# Mutating an antibody against an HTH asnC-type protein

The target is an HTH asnC-type domain-containing protein from Sphingomonadales.

Target sequence: MLDAVDRRILNQLRLNARITNTALAREVGLSESACLRRLKIMEKSGVIRGYTAVVAGVDTDEGTVAIVQVELLRQSEEYLSRFEAAMRKHAQIREWYLLTGMGDYLLRVQIADMEDYATFHREVLSRLPGVSRITSSFAMRSHRKA

Starting antibody Fv, numbered sequentially along each chain: VH: QVQLQESGPGLVKPSETLSLTCTVSGFSATNAIVHWVRQAPGKGLEWLGVILTPDLTNYNTPFTSRLTISVDTSKNQFSLKLSSVTAADTAVYYCARNADRAMNHWGQGTLVTVSS VL: EIVLTQSPDFQSVTPKEKVTITCRASQSVGTKLHWYQQKPDQSPKLLIKHATTLQSGIPSRFSGSGSGTDFTLTINSLEAEDAATYYCQQDIIPSITFGQGTKLEIK

The predicted pose of the binder on its target:
Amino acid sequence: MLDAVDRRILNQLRLNARITNTALAREVGLSESACLRRLKIMEKSGVIRGYTAVVAGVDTDEGTVAIVQVELLRQSEEYLSRFEAAMRKHAQIREWYLLTGMGDYLLRVQIADMEDYATFHREVLSRLPGVSRITSSFAMRSHRKA
Amino acid sequence: QVQLQESGPGLVKPSETLSLTCTVSGFSATNAIVHWVRQAPGKGLEWLGVILTPDLTNYNTPFTSRLTISVDTSKNQFSLKLSSVTAADTAVYYCARNADRAMNHWGQGTLVTVSS
Amino acid sequence: EIVLTQSPDFQSVTPKEKVTITCRASQSVGTKLHWYQQKPDQSPKLLIKHATTLQSGIPSRFSGSGSGTDFTLTINSLEAEDAATYYCQQDIIPSITFGQGTKLEIK
Repeated sequence: MLDAVDRRILNQLRLNARITNTALAREVGLSESACLRRLKIMEKSGVIRGYTAVVAGVDTDEGTVAIVQVELLRQSEEYLSRFEAAMRKHAQIREWYLLTGMGDYLLRVQIADMEDYATFHREVLSRLPGVSRITSSFAMRSHRKA
Repeated sequence: QVQLQESGPGLVKPSETLSLTCTVSGFSATNAIVHWVRQAPGKGLEWLGVILTPDLTNYNTPFTSRLTISVDTSKNQFSLKLSSVTAADTAVYYCARNADRAMNHWGQGTLVTVSS
Repeated sequence: EIVLTQSPDFQSVTPKEKVTITCRASQSVGTKLHWYQQKPDQSPKLLIKHATTLQSGIPSRFSGSGSGTDFTLTINSLEAEDAATYYCQQDIIPSITFGQGTKLEIK
């Protein structure tokens, strides 16, 4: 069970995951040892599942987004798993959705420019296993809520 | 040597469809990004649209209802169709290849006059 | 739509002088701004890509600077052959636009 102090710790980490233990303890009104102990408990219990870096161009809303619909020839779990495994190899595919119906995926692809997309389409999208049809659009406007 | 050459009828009647071809050499149309740009007499450059793949085009907003850009990769040809033309569509029409992250190769342009 | 506004629209200049042309974007384009030269009855020719990179074969008297919204094309020691119209262009997809042009004439 998370108490009010644990929630304050988590809120500070969401703002700055690189905050020092000294600064974090001061912000939440704990000794350094008490703050570290609470952090370790939350990490070990899985309340804090991990930390990650937000990298410019790849992990941000900078640049252009392509919305890509992919139709597959077959929809068995084996073919879907193979297709999804192939997509995971490419950082430009930021998220994907398997849609209801005939095995269609919707992808959000981060691109830097037109040549980047043309290369990605030719070298990646067209070579994904089981693809029968690709339809793409550039997003004119986008917003992702944190 | 990279070359682009626009061709088509020089005269088009109002309300008809303007149809142009851009024939390319020195690169494959399959892997090419090609823009269409026009210039009315005495005026500036106006971007019409771009084709990145056979299934991905991007048109300038005023032209979205009238403009079609396509590619025939077997013929190394790009095409432009602009429907319902008026005298305001009289211009020199260019195709331009986007390579090395800019429009670095241009055709010589072809004048299209819209007149009765 | 990203509007590019050039200044001046027209400039009459003396050979050997330094010429500065500006391009202001209505919103940030980062460094995705390019400069073209168009001589009378000719196709546009790429001079500078990505704000500062001089295209191969273009004389070193041409240079570009800026980022974000404010960009400058500079011709150090103008030559008679530089009489032309100059355009900036941005390519933040899906919006691709040209500036209105700057015409340079020789006095």

All structures and binding effects here are computed predictions, not experimental measurements.

## Heavy-chain H35I and light-chain I93L

Problem: Heavy-chain His35 touches target Met114. Light-chain Ile93 contacts target Thr64, Asp113, Met114 and Phe138, with a backbone hydrogen bond to Thr64. What do H35I and I93L do to predicted affinity?

Solution: They leave it about unchanged, and the baseline stays. Both replacements keep their packing partners, which may explain the tolerance, although the hydrogen bond disappears.

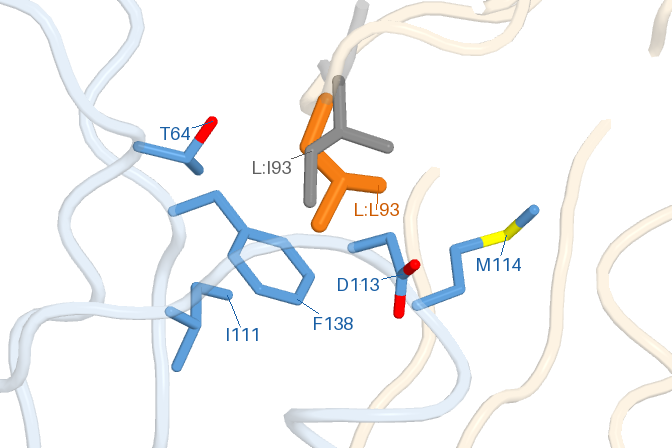
Light-chain I93L (old side chain gray, new orange) with target Thr64, Asp113, Met114 and Phe138 (blue). Throughout, dashed lines are the polar contacts of just the one model drawn; the description keeps to bonds found in a majority of the models.

## Heavy-chain L52Y and N58S

Problem: Heavy-chain Leu52 rests against target Met114, Tyr117 and Phe138, and heavy-chain Asn58 against Phe138. How is the L52Y/N58S mutant predicted to fare against the baseline?

Solution: It fares far worse and is discarded. No reliable binding pose emerges. Enlarging one neighbor of target Phe138 while shortening another may spoil the fit.

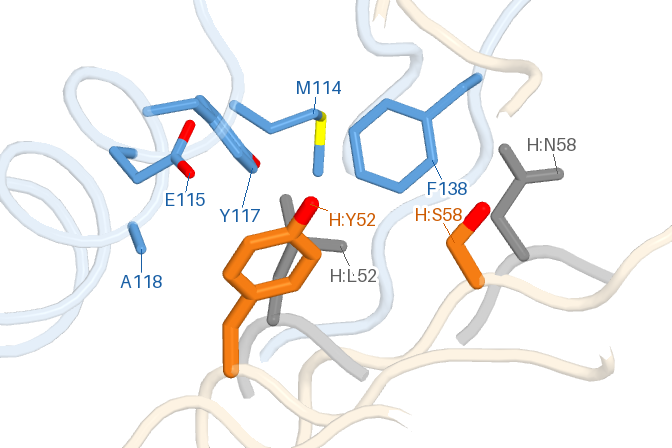
Heavy-chain L52Y and N58S with target Met114, Tyr117 and Phe138.

## Heavy-chain T53E and D55E

Problem: Heavy-chain Thr53 contacts target His121, while heavy-chain Asp55 only grazes the target. Is any binding penalty predicted from T53E and D55E?

Solution: Essentially none, and no bonus either, so the baseline stands. Heavy-chain Glu53 forms a salt bridge with target Arg122, while heavy-chain Glu55 finds no lasting partner. Heavy-chain Leu52 loses target Tyr117 and Phe138, possibly offsetting the bridge.

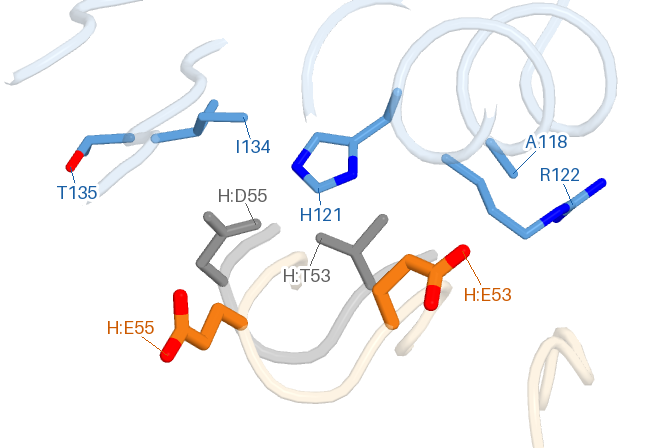
Heavy-chain T53E and D55E with target His121, Arg122 and Ile134.

## Heavy-chain D55Q and L56Y

Problem: Beside the peripheral heavy-chain Asp55, Leu56 lies against target Tyr117, Ser136 and Phe138. Is predicted binding increased, decreased or unchanged by D55Q and L56Y?

Solution: Greatly decreased, and the baseline is kept. The mutant cannot be placed confidently. Tyrosine may be too bulky for leucine's site, though neither mutation is tested alone.

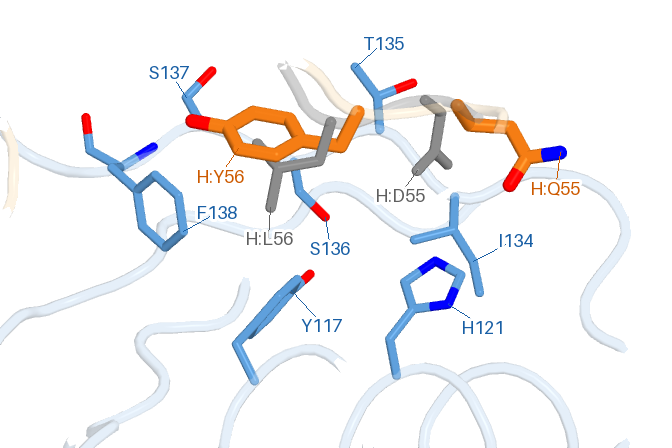
Heavy-chain L56Y and D55Q, laid onto the baseline pose, with target Tyr117, Ser136 and Phe138.

## Heavy-chain L52Y and light-chain D91T

Problem: Heavy-chain Leu52 meets target Met114, Tyr117 and Phe138; light-chain Asp91 only brushes Met114. Do L52Y and D91T improve predicted recognition?

Solution: No, recognition is about the same, and neither is adopted. Heavy-chain Tyr52 contacts target Met114 and Ala118, while light-chain Thr91 makes no stable contact. The pose shifts, apparently making room for tyrosine at the cost of other packing on target Met114. This tolerance casts suspicion on heavy-chain N58S in the earlier pairing, without proving it responsible.

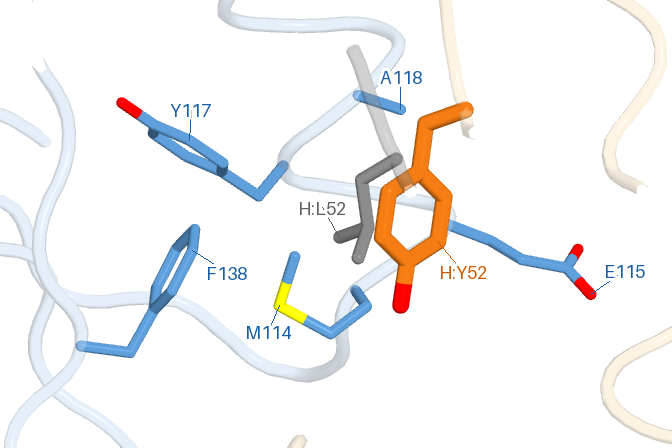
Heavy-chain L52Y with target Met114, Tyr117, Ala118 and Phe138.

## Heavy-chain D100N and light-chain I93L

Problem: Heavy-chain Asp100 makes a backbone hydrogen bond to target Glu115. Light-chain Ile93 touches target Thr64, Asp113, Met114 and Phe138. What do D100N and I93L do to modelled affinity?

Solution: They leave it roughly level, so the baseline remains. Heavy-chain Asn100 keeps the backbone bond, which probably needs no particular side chain. Light-chain Leu93 again preserves packing but loses the hydrogen bond to target Thr64.

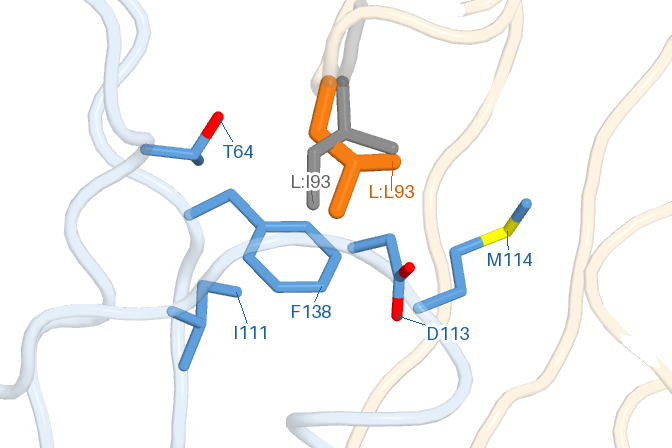
Light-chain I93L with target Thr64, Asp113, Met114 and Phe138.

## Heavy-chain I33Y and R101K

Problem: Heavy-chain Ile33 contacts target Met114, Glu115 and Ala118. Heavy-chain Arg101 forms a salt bridge with target Asp113 and a backbone hydrogen bond to Glu115. How does the I33Y/R101K mutant compare with the baseline in prediction?

Solution: It fares far worse, lacks a dependable pose and is dropped. Tyrosine may crowd the target helix, or lysine may fail to reproduce arginine's broad hydrogen-bonding geometry.

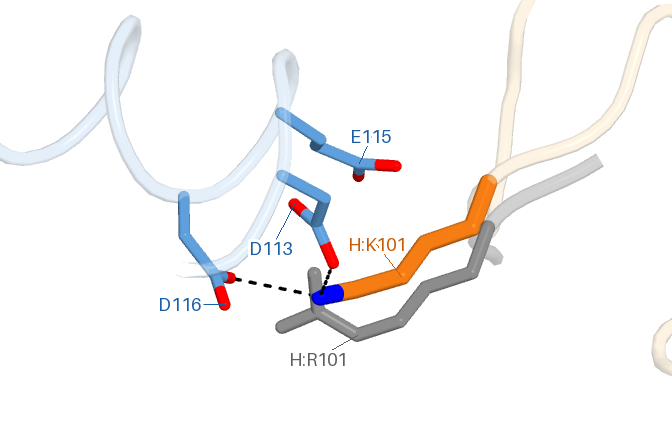
Heavy-chain R101K with target Asp113, Glu115 and Asp116.

## Heavy-chain N31D and N98I

Problem: Heavy-chain Asn31 hydrogen-bonds to target Arg122, and heavy-chain Asn98 skims target Met114 and Glu115. Do N31D and N98I carry a computed binding penalty?

Solution: Yes, a large one, so the baseline holds. No trustworthy pose is available to explain it. Aspartate should suit target Arg122, so losing a polar group near target Glu115 is a plausible, unproven cause.

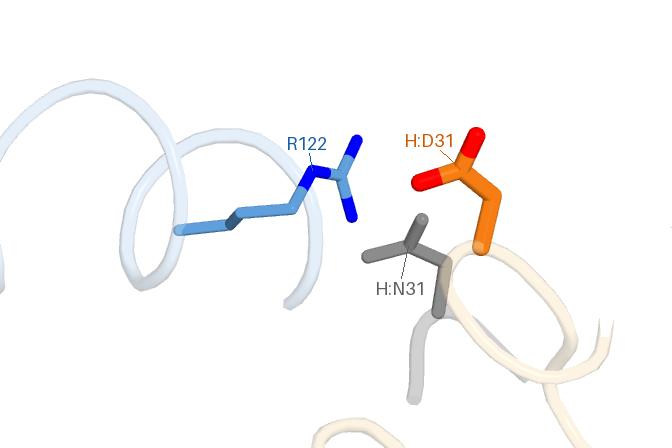
Heavy-chain N31D with target Arg122.

## Heavy-chain I33V and D100K

Problem: Heavy-chain Ile33 touches target Met114, Glu115 and Ala118, and heavy-chain Asp100 has a backbone bond to Glu115. Do I33V and D100K leave predicted binding increased, decreased or unchanged?

Solution: Increased, and this mutant becomes the baseline. Heavy-chain Val33 gives up target Ala118, heavy-chain Lys100 keeps the backbone bond, and heavy-chain Arg101 gains a salt bridge with target Asp116. A more positive loop may suit this acidic stretch, but the two mutations' contributions cannot be separated.

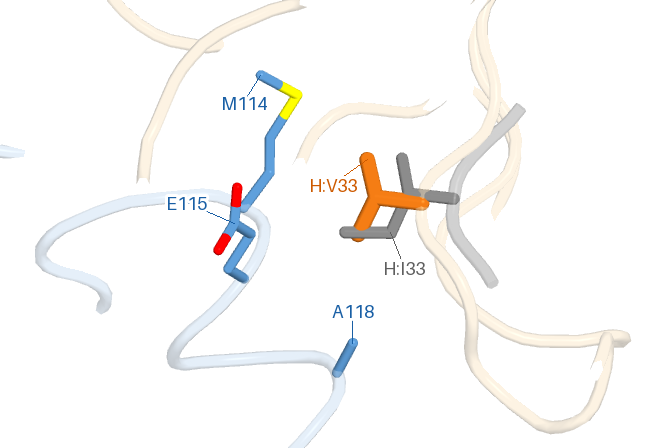
Heavy-chain I33V with target Met114, Glu115 and Ala118.

## Heavy-chain N31H and K100N

Problem: Heavy-chain Asn31 now touches target Arg122 and hydrogen-bonds to target His121 and the Ala118 backbone. Heavy-chain Lys100 has the backbone bond to target Glu115. Are N31H and K100N expected to improve recognition?

Solution: No, it is largely unaffected, and the baseline stays. Heavy-chain His31 contacts the same residues, keeping the bond to target His121, and heavy-chain Asn100 retains its backbone bond. Lysine's charge therefore seems dispensable, at least in this pairing.

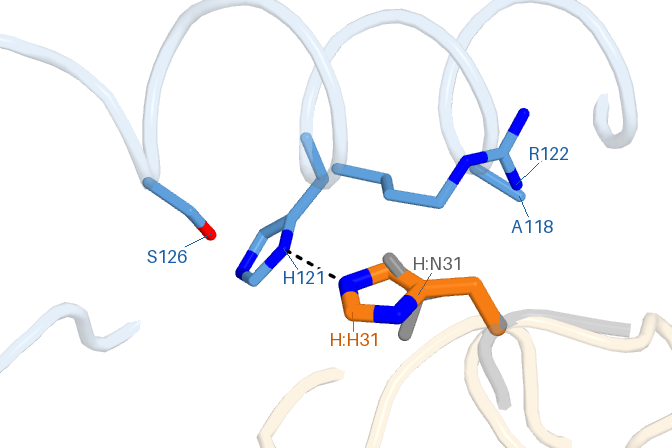
Heavy-chain N31H with target Ala118, His121 and Arg122.

## Heavy-chain N58Q and light-chain P94K

Problem: Heavy-chain Asn58 and light-chain Pro94 both lean on target Phe138. What do N58Q and P94K do to predicted affinity?

Solution: They lower it sharply and are rejected. No convincing pose is found. A charge beside the hydrophobic ring may be costly, or the longer glutamine may not fit.

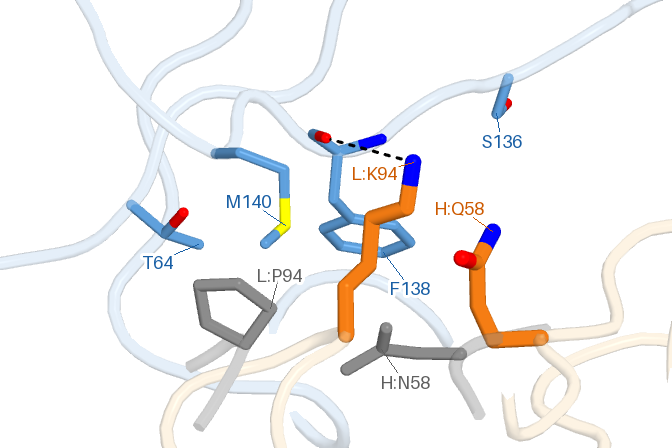
Light-chain P94K and heavy-chain N58Q with target Thr64, Phe138 and Met140.

## Heavy-chain N98H and light-chain P94M

Problem: Heavy-chain Asn98 now hydrogen-bonds to target Glu115, and light-chain Pro94 touches target Phe138. How is the N98H/P94M mutant predicted to fare?

Solution: It fares better and becomes the baseline. Heavy-chain His98 packs against target Met114 and Glu115, while light-chain Met94 spans target Met114 and Phe138. Light-chain Lys32 also gains a salt bridge with target Asp113. Closer enclosure of target Met114 may explain the gain, and either mutation could contribute.

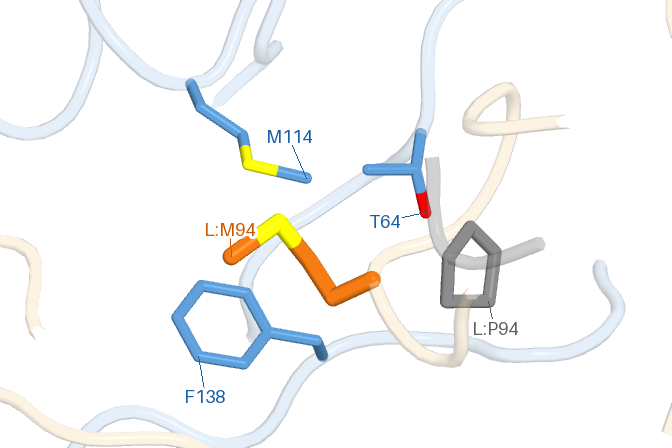
Light-chain P94M with target Thr64, Met114 and Phe138.

## Light-chain M94V and I96K

Problem: Light-chain Met94 contacts target Met114 and Phe138, and light-chain Ile96 also touches Met114. Is there a predicted binding penalty from M94V and I96K?

Solution: Yes, and the baseline is retained. Light-chain Val94 reaches only target Phe138, light-chain Lys96 sits against target Met114, and light-chain Lys32 loses its salt bridge. Both shorter reach and a charge beside methionine could be responsible.

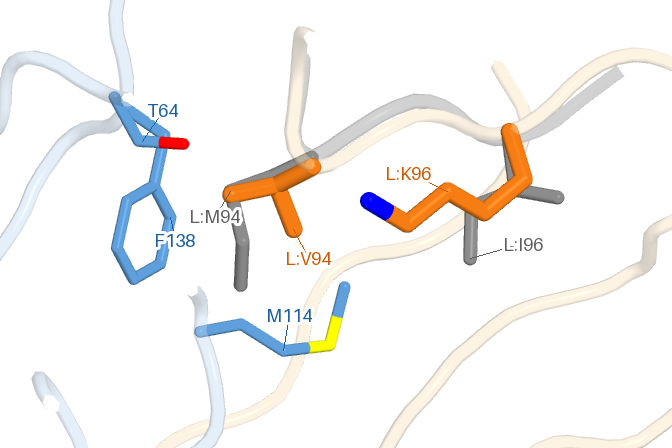
Light-chain M94V and I96K with target Thr64, Met114 and Phe138.

## Heavy-chain V33I and T53E

Problem: In this baseline, heavy-chain Val33 touches only target Met114, and heavy-chain Thr53 touches target Ala118. Do V33I and T53E confer improved recognition in the prediction?

Solution: Yes, recognition improves, and both are kept. Restored heavy-chain Ile33 reaches target Met114, Glu115 and Ala118, while heavy-chain Glu53 forms a salt bridge with target Arg122. That bridge brought no net gain alongside heavy-chain D55E, so any benefit may depend on its surroundings.

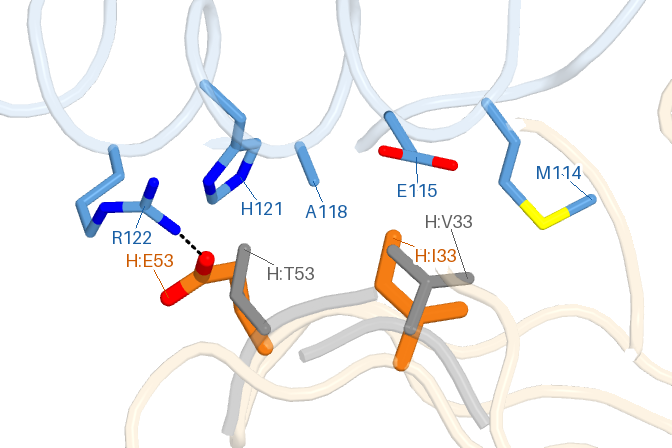
Heavy-chain V33I and T53E with target Met114, Glu115, Ala118 and Arg122.

## What the target wants

The best design carries heavy-chain T53E, N98H and D100K with light-chain P94M, and is predicted to bind far better than the start.

Final sequence: VH: QVQLQESGPGLVKPSETLSLTCTVSGFSATNAIVHWVRQAPGKGLEWLGVILEPDLTNYNTPFTSRLTISVDTSKNQFSLKLSSVTAADTAVYYCARHAKRAMNHWGQGTLVTVSS VL: EIVLTQSPDFQSVTPKEKVTITCRASQSVGTKLHWYQQKPDQSPKLLIKHATTLQSGIPSRFSGSGSGTDFTLTINSLEAEDAATYYCQQDIIMSITFGQGTKLEIK

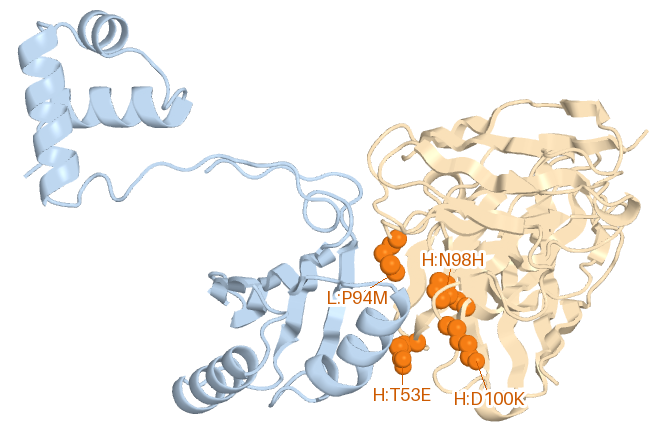
The final complex, target pale blue and binder pale orange, with side chains that differ from the start as orange spheres.

The predictions favor a snug, largely hydrophobic enclosure of target Met114, formed by heavy-chain Ile33, His35, Val50, Leu52 and His98 and light-chain Met94. That methionine also covers target Phe138, together with heavy-chain Leu56 and Asn58.

Around this core, they favor complementary charges: heavy-chain Arg101 for target Asp113 and Asp116, and heavy-chain Glu53 for target Arg122. Heavy-chain position 100 makes a backbone bond to target Glu115 and accepts several polar side chains.

Because the mutations come in pairs, the warnings are tentative. The predictions disfavor lysine at light-chain positions 94 and 96, tyrosine at heavy-chain positions 33 and 56, replacement of heavy-chain Asn58 or Arg101, and the heavy-chain N31D/N98I combination.